User: The target is the bacterial 3-deoxy-D-manno-octulosonate 8-phosphate phosphatase KdsC: MTKKQVIAKARNIKVIATDVDGVLTEGFVFIKGDHEEPFGKFNIQDGLAISLAHKGGLKIVVISGRKSLATEARCHKLGIDFAYTGVNNKQEKLYQVAKELDISCSEIAYIGDDLIDLPAMVVAGLNFAPANAVDDVKKRVDYVSNISGGNGVLREVVELILKAQGSYDVILAEYLTKN

The starting design is a 76-residue minibinder: DREWDFRSSSGASFRIRASPVRDDRQYASIVFPDGTTFMAKGESASVQRSLIEQLREHGGVSDDADFDEVRRWLNQ

Predicted starting complex, target first:
Amino acid sequence: MTKKQVIAKARNIKVIATDVDGVLTEGFVFIKGDHEEPFGKFNIQDGLAISLAHKGGLKIVVISGRKSLATEARCHKLGIDFAYTGVNNKQEKLYQVAKELDISCSEIAYIGDDLIDLPAMVVAGLNFAPANAVDDVKKRVDYVSNISGGNGVLREVVELILKAQGSYDVILAEYLTKN
Amino acid sequence: DREWDFRSSSGASFRIRASPVRDDRQYASIVFPDGTTFMAKGESASVQRSLIEQLREHGGVSDDADFDEVRRWLNQ
Repeated sequence: MTKKQVIAKARNIKVIATDVDGVLTEGFVFIKGDHEEPFGKFNIQDGLAISLAHKGGLKIVVISGRKSLATEARCHKLGIDFAYTGVNNKQEKLYQVAKELDISCSEIAYIGDDLIDLPAMVVAGLNFAPANAVDDVKKRVDYVSNISGGNGVLREVVELILKAQGSYDVILAEYLTKN
Repeated sequence: DREWDFRSSSGASFRIRASPVRDDRQYASIVFPDGTTFMAKGESASVQRSLIEQLREHGGVSDDADFDEVRRWLNQ
């Protein structure tokens, strides 16, 4: 898909739905002997992306197939609008999100890195993948990031959409003039 | 945030967490018996409606008394 086509679709986006593992994280899981995950590793620049999205009227939704208390804690701290973990069917979840927010799936952007994301991408309006996403995902998304998971992919997607919608420069000006 | 080990009238156990309602805004989350989770943040009425819907649809809760108890707890 061309950059112009991506920008045109981005103008219609109201919600950014994102996977966690391999998107908000580098795709590594920390495992302690009797625990699945003692902590998670998240990128700080993705944290500010939530605030930028909200200033531009966008909502952020997290959809993860893996059960994770670390993901829950990160989402709570960041003010994520909705977060679902342990999800078996991401396409069905996107329909539920669209219904809950009274939007169509065509107004949802989706960020995913692996085959379990493909069902959601079939119905989403605009699809993104990190640089290190699996090949079968990268071939089917509208935009492949030059940034690998855990290194600011959500931030890049939020900024791209805000720029396409004309709100990014207004938000940036607020930071430049605030004392 | 407050936490509550809610047991439905059918015997299912949920861990519910919520902030106080402040300026008509709230955070709430559920850990379901199967370990899956849901959370929402936003307008308190919307958050509470979403949480009740998740208890019904995913959690199998059907007793109106259970929903009333959860609503009361969310508004403490």

How does it sit on the target?

Expert: Its fourth strand pairs with a target strand: binder T37, M39 and K41 make backbone hydrogen bonds with target T85, A83 and D81. Binder F38 and A40 rest against target F82, while S50, in the binder's first helix, hydrogen-bonds to target E100. All structures and outcomes here are computed, without confirmation by measurement.

User: Call the best design so far the reference. True or false: a trial of binder substitutions Y27→S and M39→N would outperform it.

Expert: False, it is predicted to underperform. Y27, on the third strand, lies against target H76, and M39 against target E72, C75 and A83. Smaller polar side chains probably sacrifice that packing, though the variant cannot be placed reliably.

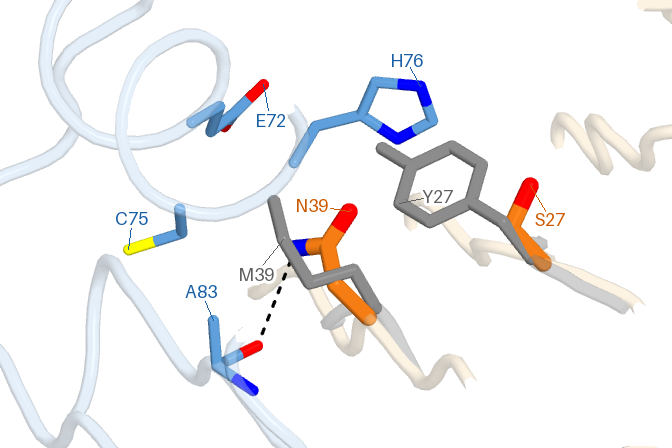
Y27→S and M39→N near target E72, C75, H76 and A83, with old side chains gray, new ones orange and target residues blue. Only one of the repeated predictions is pictured each time, with dashes for its possible hydrogen bonds; the discussion ignores those that don't recur across predictions.

User: Might Y27→T with A40→N bind more poorly?

Expert: Yes, poorer binding is expected. The variant's placement is uncertain, but threonine may cover target H76 less well than a ring, and polar asparagine may suit target F82 less than alanine does.

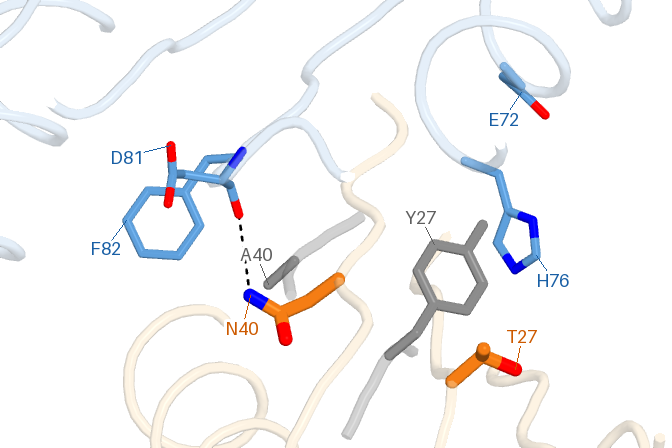
Y27→T and A40→N near target H76 and F82.

User: Imagine only T36→S and S50→A. How would affinity compare?

Expert: Predicted affinity is far higher, making this the reference. Binder position 36 touches target G86 either way. A50 trades serine's hydroxyl bond for packing against target F82 and E100, plus a backbone hydrogen bond to E100, and binder Q54 now meets target Y84. A methyl group plausibly suits this aromatic surface better.

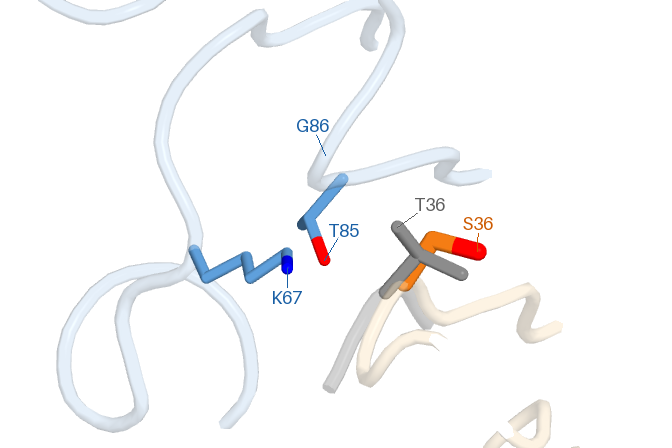
T36→S near target K67, T85 and G86.

User: Do A40→L and A50→H leave binding unchanged?

Expert: No, predicted binding drops sharply. Both still touch target F82, but binder T37 and K41 each lose a backbone hydrogen bond, to target T85 and D81 respectively. The added bulk may pry the paired strands apart.

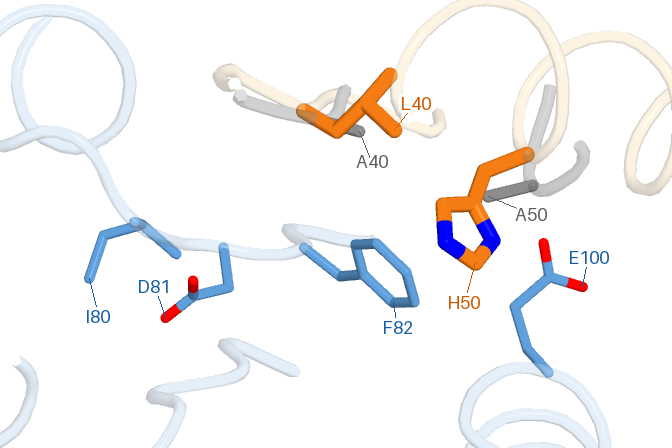
A40→L and A50→H near target D81, F82 and E100.

User: State whether S36→H with E53→V is favorable or unfavorable.

Expert: Strongly unfavorable in the prediction. H36 only grazes target G86, where serine fits closely, and uncharged V53 cannot keep the helix glutamate's salt bridge to target K99. New hydrogen bonds elsewhere apparently fail to compensate.

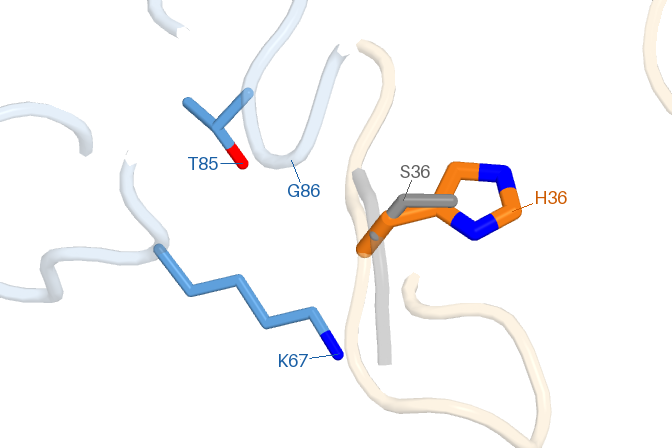
S36→H near target K67, T85 and G86.

User: True or false: D34→Q with A40→Y would beat the reference.

Expert: False, it should bind far worse. Binder loop position 34 keeps its backbone bond to target K67. Y40 reaches target F82 and Y84, but binder F38 and A50 lose F82, suggesting that tyrosine crowds out its neighbors.

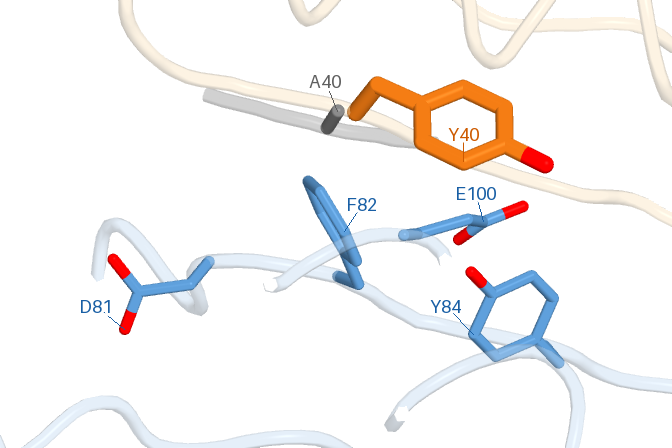
A40→Y near target F82 and Y84.

User: Might F38→Y with A40→Y weaken binding?

Expert: Yes, much weaker binding is expected. Y38 keeps target Y84 but loses F82. Again Y40 touches both rings, while binder A50 loses F82 and T37 loses a hydrogen bond to target T85. The repetition points toward crowding at position 40.

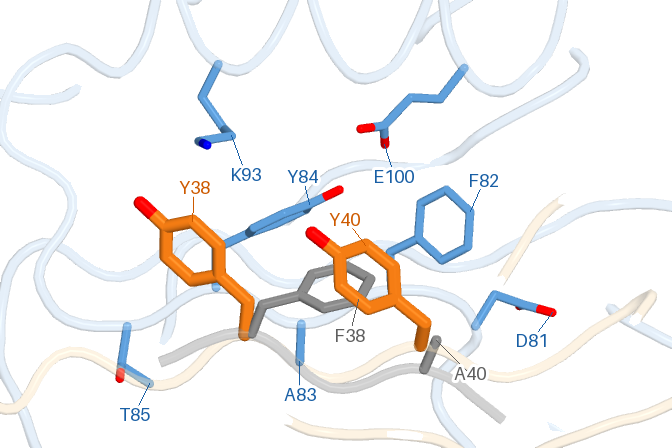
F38→Y and A40→Y near target F82, Y84 and T85.

User: Suppose only Y27→F and M39→I differ. How does affinity compare?

Expert: It is computed to be lower. F27 still meets target H76, and I39 retains target E72 and A83. Binder E57 loses a salt bridge to target K99, but the local contacts offer no clear explanation.

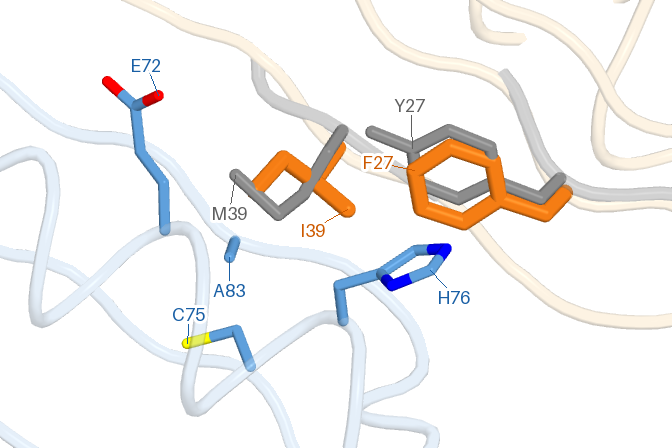
Y27→F and M39→I near target E72, H76 and A83.

User: Is binding unchanged by D34→H and K41→L?

Expert: No, modelled binding falls steeply. Both retain their backbone bonds, and L41 adds packing against target G79, while the binder's E57 bridge disappears. Removing positive charge near target D81 might matter, but the contacts hardly explain so large a fall.

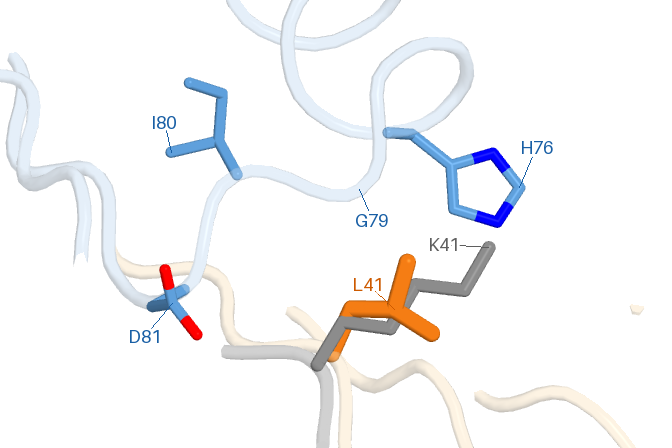
K41→L near target G79 and D81.

User: Is Q54→A with E57→S favorable or unfavorable?

Expert: Unfavorable, by prediction. On the binder helix, Q54 leans on target Y84 and E57 pairs with target K99. Their replacements merely brush target Q96, probably being too short to reach those partners.

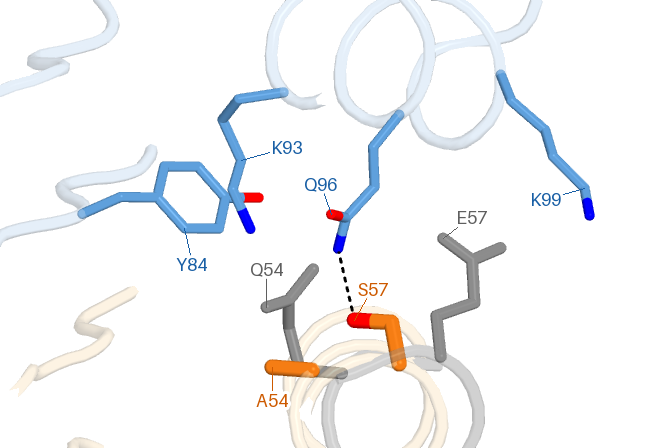
Q54→A and E57→S near target Y84, Q96 and K99.

User: True or false: S46→K with A50→H would bind better.

Expert: False, it is predicted to bind worse. S46 skims target F82 and E100, whereas K46 finds no stable partner. H50 keeps alanine's packing but loses its backbone bond to E100. Binder Q54 and E57 also lose contacts, so the helix may shift.

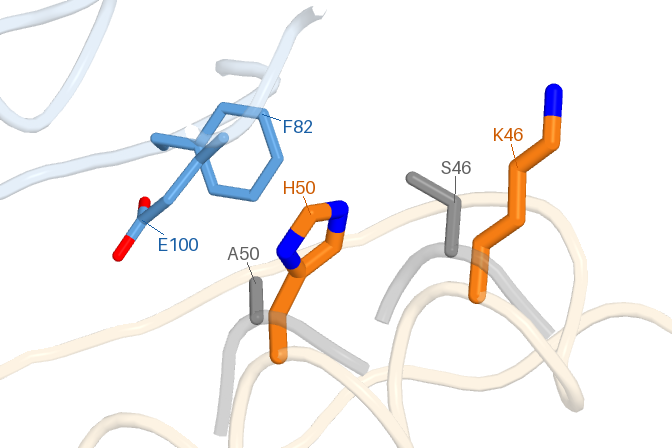
S46→K and A50→H near target F82 and E100.

User: Should F38→N with K41→R bind more poorly?

Expert: Yes, far poorer binding is expected. R41 adds hydrogen bonds to target H76, but N38 keeps only Y84 of the target's aromatic pair, and binder A50, Q54 and E57 lose contacts too. Extra polar bonds seem unable to replace the covering of target F82.

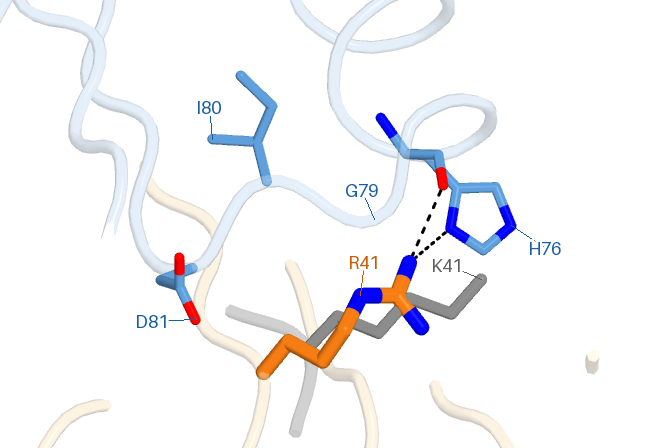
K41→R near target H76, G79 and D81.

User: Picture the reference with S46→E and H58→D. How would affinity compare?

Expert: Predicted affinity is higher, and both substitutions carry forward. These helix positions go from little or no contact to salt bridges: E46 with target K59, and D58 with target K93. E46 also lies against target F82. The acids plausibly anchor the helix at two separate lysines.

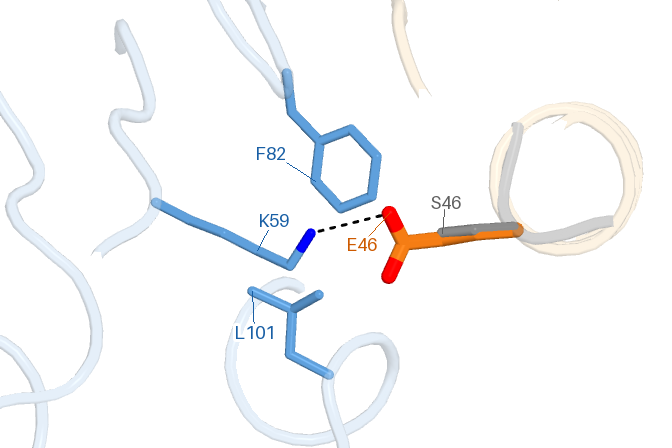
S46→E near target K59, F82 and L101.

User: Do Y27→R and T37→V leave binding unchanged?

Expert: Yes, predicted binding is about the same, so the reference stays. R27 preserves packing against target H76 and adds a hydrogen bond. V37 loses threonine's side-chain bond to target T85 but keeps the backbone bonds. The effects may cancel, or both may be small.

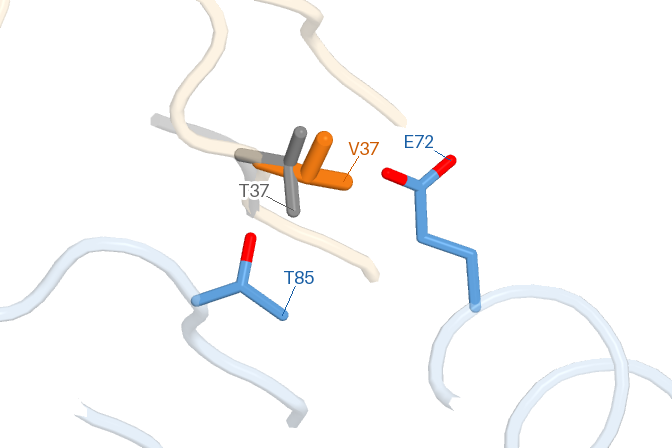
T37→V near target E72 and T85.

User: State whether T37→M with M39→W is favorable.

Expert: It is computed to be unfavorable. M37 swaps the hydroxyl bond to target T85 for packing. W39 leaves target E72 and reaches C75, H76 and I80. Strand pairing survives, and the contacts alone do not explain the decline.

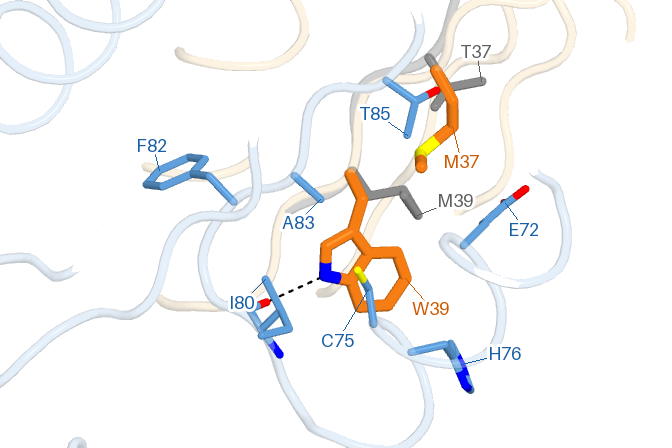
T37→M and M39→W near target E72, H76, I80 and T85.

User: True or false: K41→W with Q54→W would outperform the reference.

Expert: False, it is predicted to fall far short. W41 adds contact with target G79, while W54 keeps target Y84, hydrogen-bonds to it and reaches Q96. These gains leave the result unexplained, though two bulky rings may be hard to accommodate.

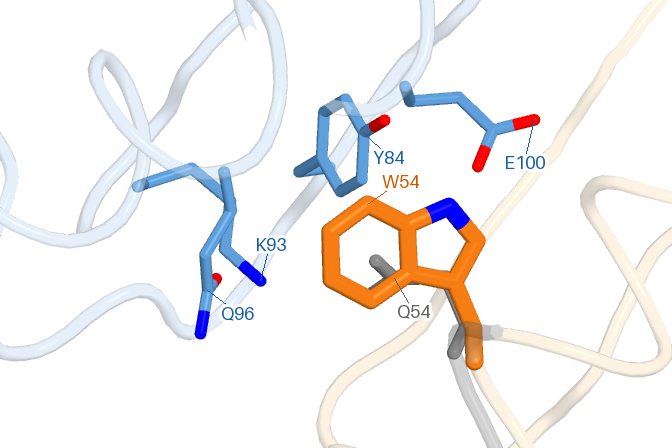
Q54→W near target Y84 and Q96.

User: Does binding stay the same with D1→H and K41→H?

Expert: No, predicted binding rises, and this becomes the reference. Binder position 1 loses a marginal contact with target H76. H41 keeps the backbone bond to target D81, nestles against H76 and G79, and hydrogen-bonds to H76 and the I80 backbone. Binder M39 also gains target C75 and H76. A compact polar ring seems to suit this end of the strand.

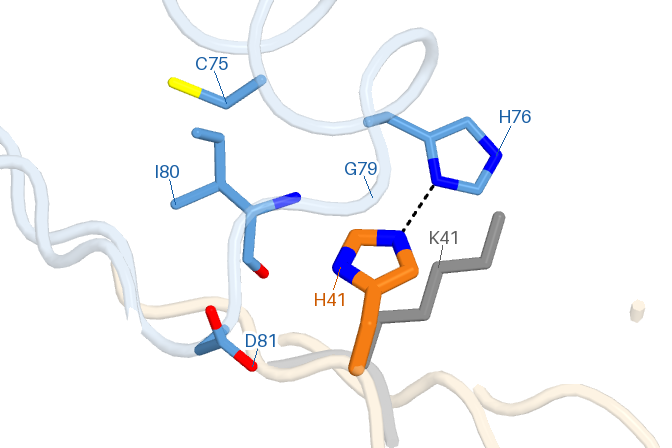
K41→H near target H76, G79, I80 and D81.

User: Might R49→T with A50→N bind more poorly?

Expert: Yes, poorer binding is expected. T49 loses arginine's salt bridge to target E100. N50 still touches target F82 and E100 but lacks alanine's backbone bond, so both substitutions may loosen the helix there.

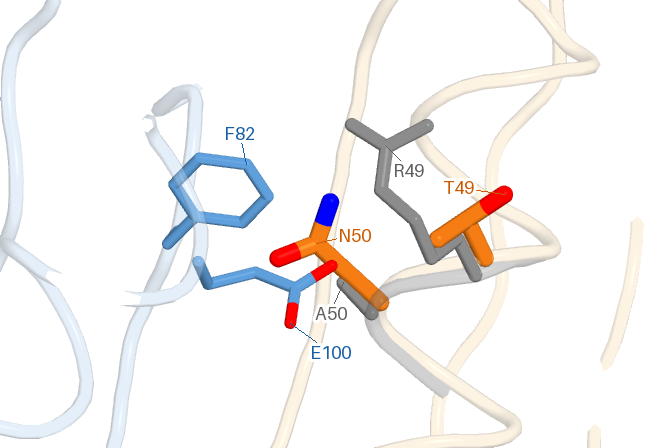
R49→T and A50→N near target F82 and E100.

User: Which design is best overall?

Expert: The one carrying D1→H, T36→S, K41→H, S46→E, S50→A and H58→D, predicted to bind far better than the start: HREWDFRSSSGASFRIRASPVRDDRQYASIVFPDGSTFMAHGESAEVQRALIEQLREDGGVSDDADFDEVRRWLNQ

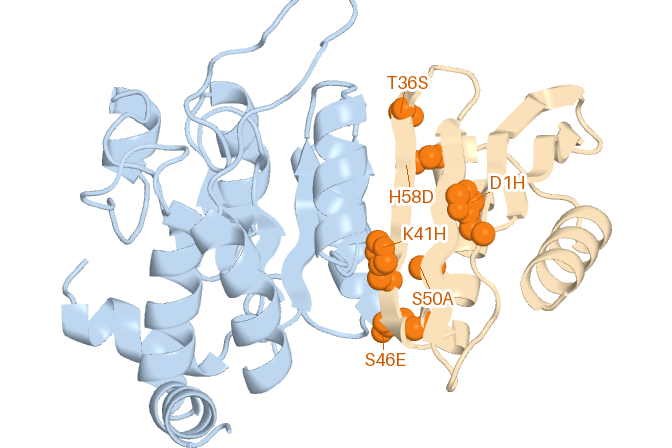
The final complex, with the target pale blue, the binder pale orange and side chains that differ from the start as orange spheres.

User: What does this target want from a binder?

Expert: The predictions favor a binder strand paired through positions 37, 39 and 41 with target T85, A83 and D81. Substitutions come in pairs, so individual preferences are inferences. Along that strand, they point to small S36, aromatic F38 over target F82 and Y84, flexible M39, tiny A40, and H41 beside target H76, which a large side chain at binder position 27 also covers.

On the binder helix, they favor small A50, Q54 against target Y84, and complementary charges: E46, R49 and D58 facing target K59, E100 and K93. They disfavor enlarging binder positions 36, 40 or 50, replacing F38 or M39, and adding tryptophans, even where these make extra contacts.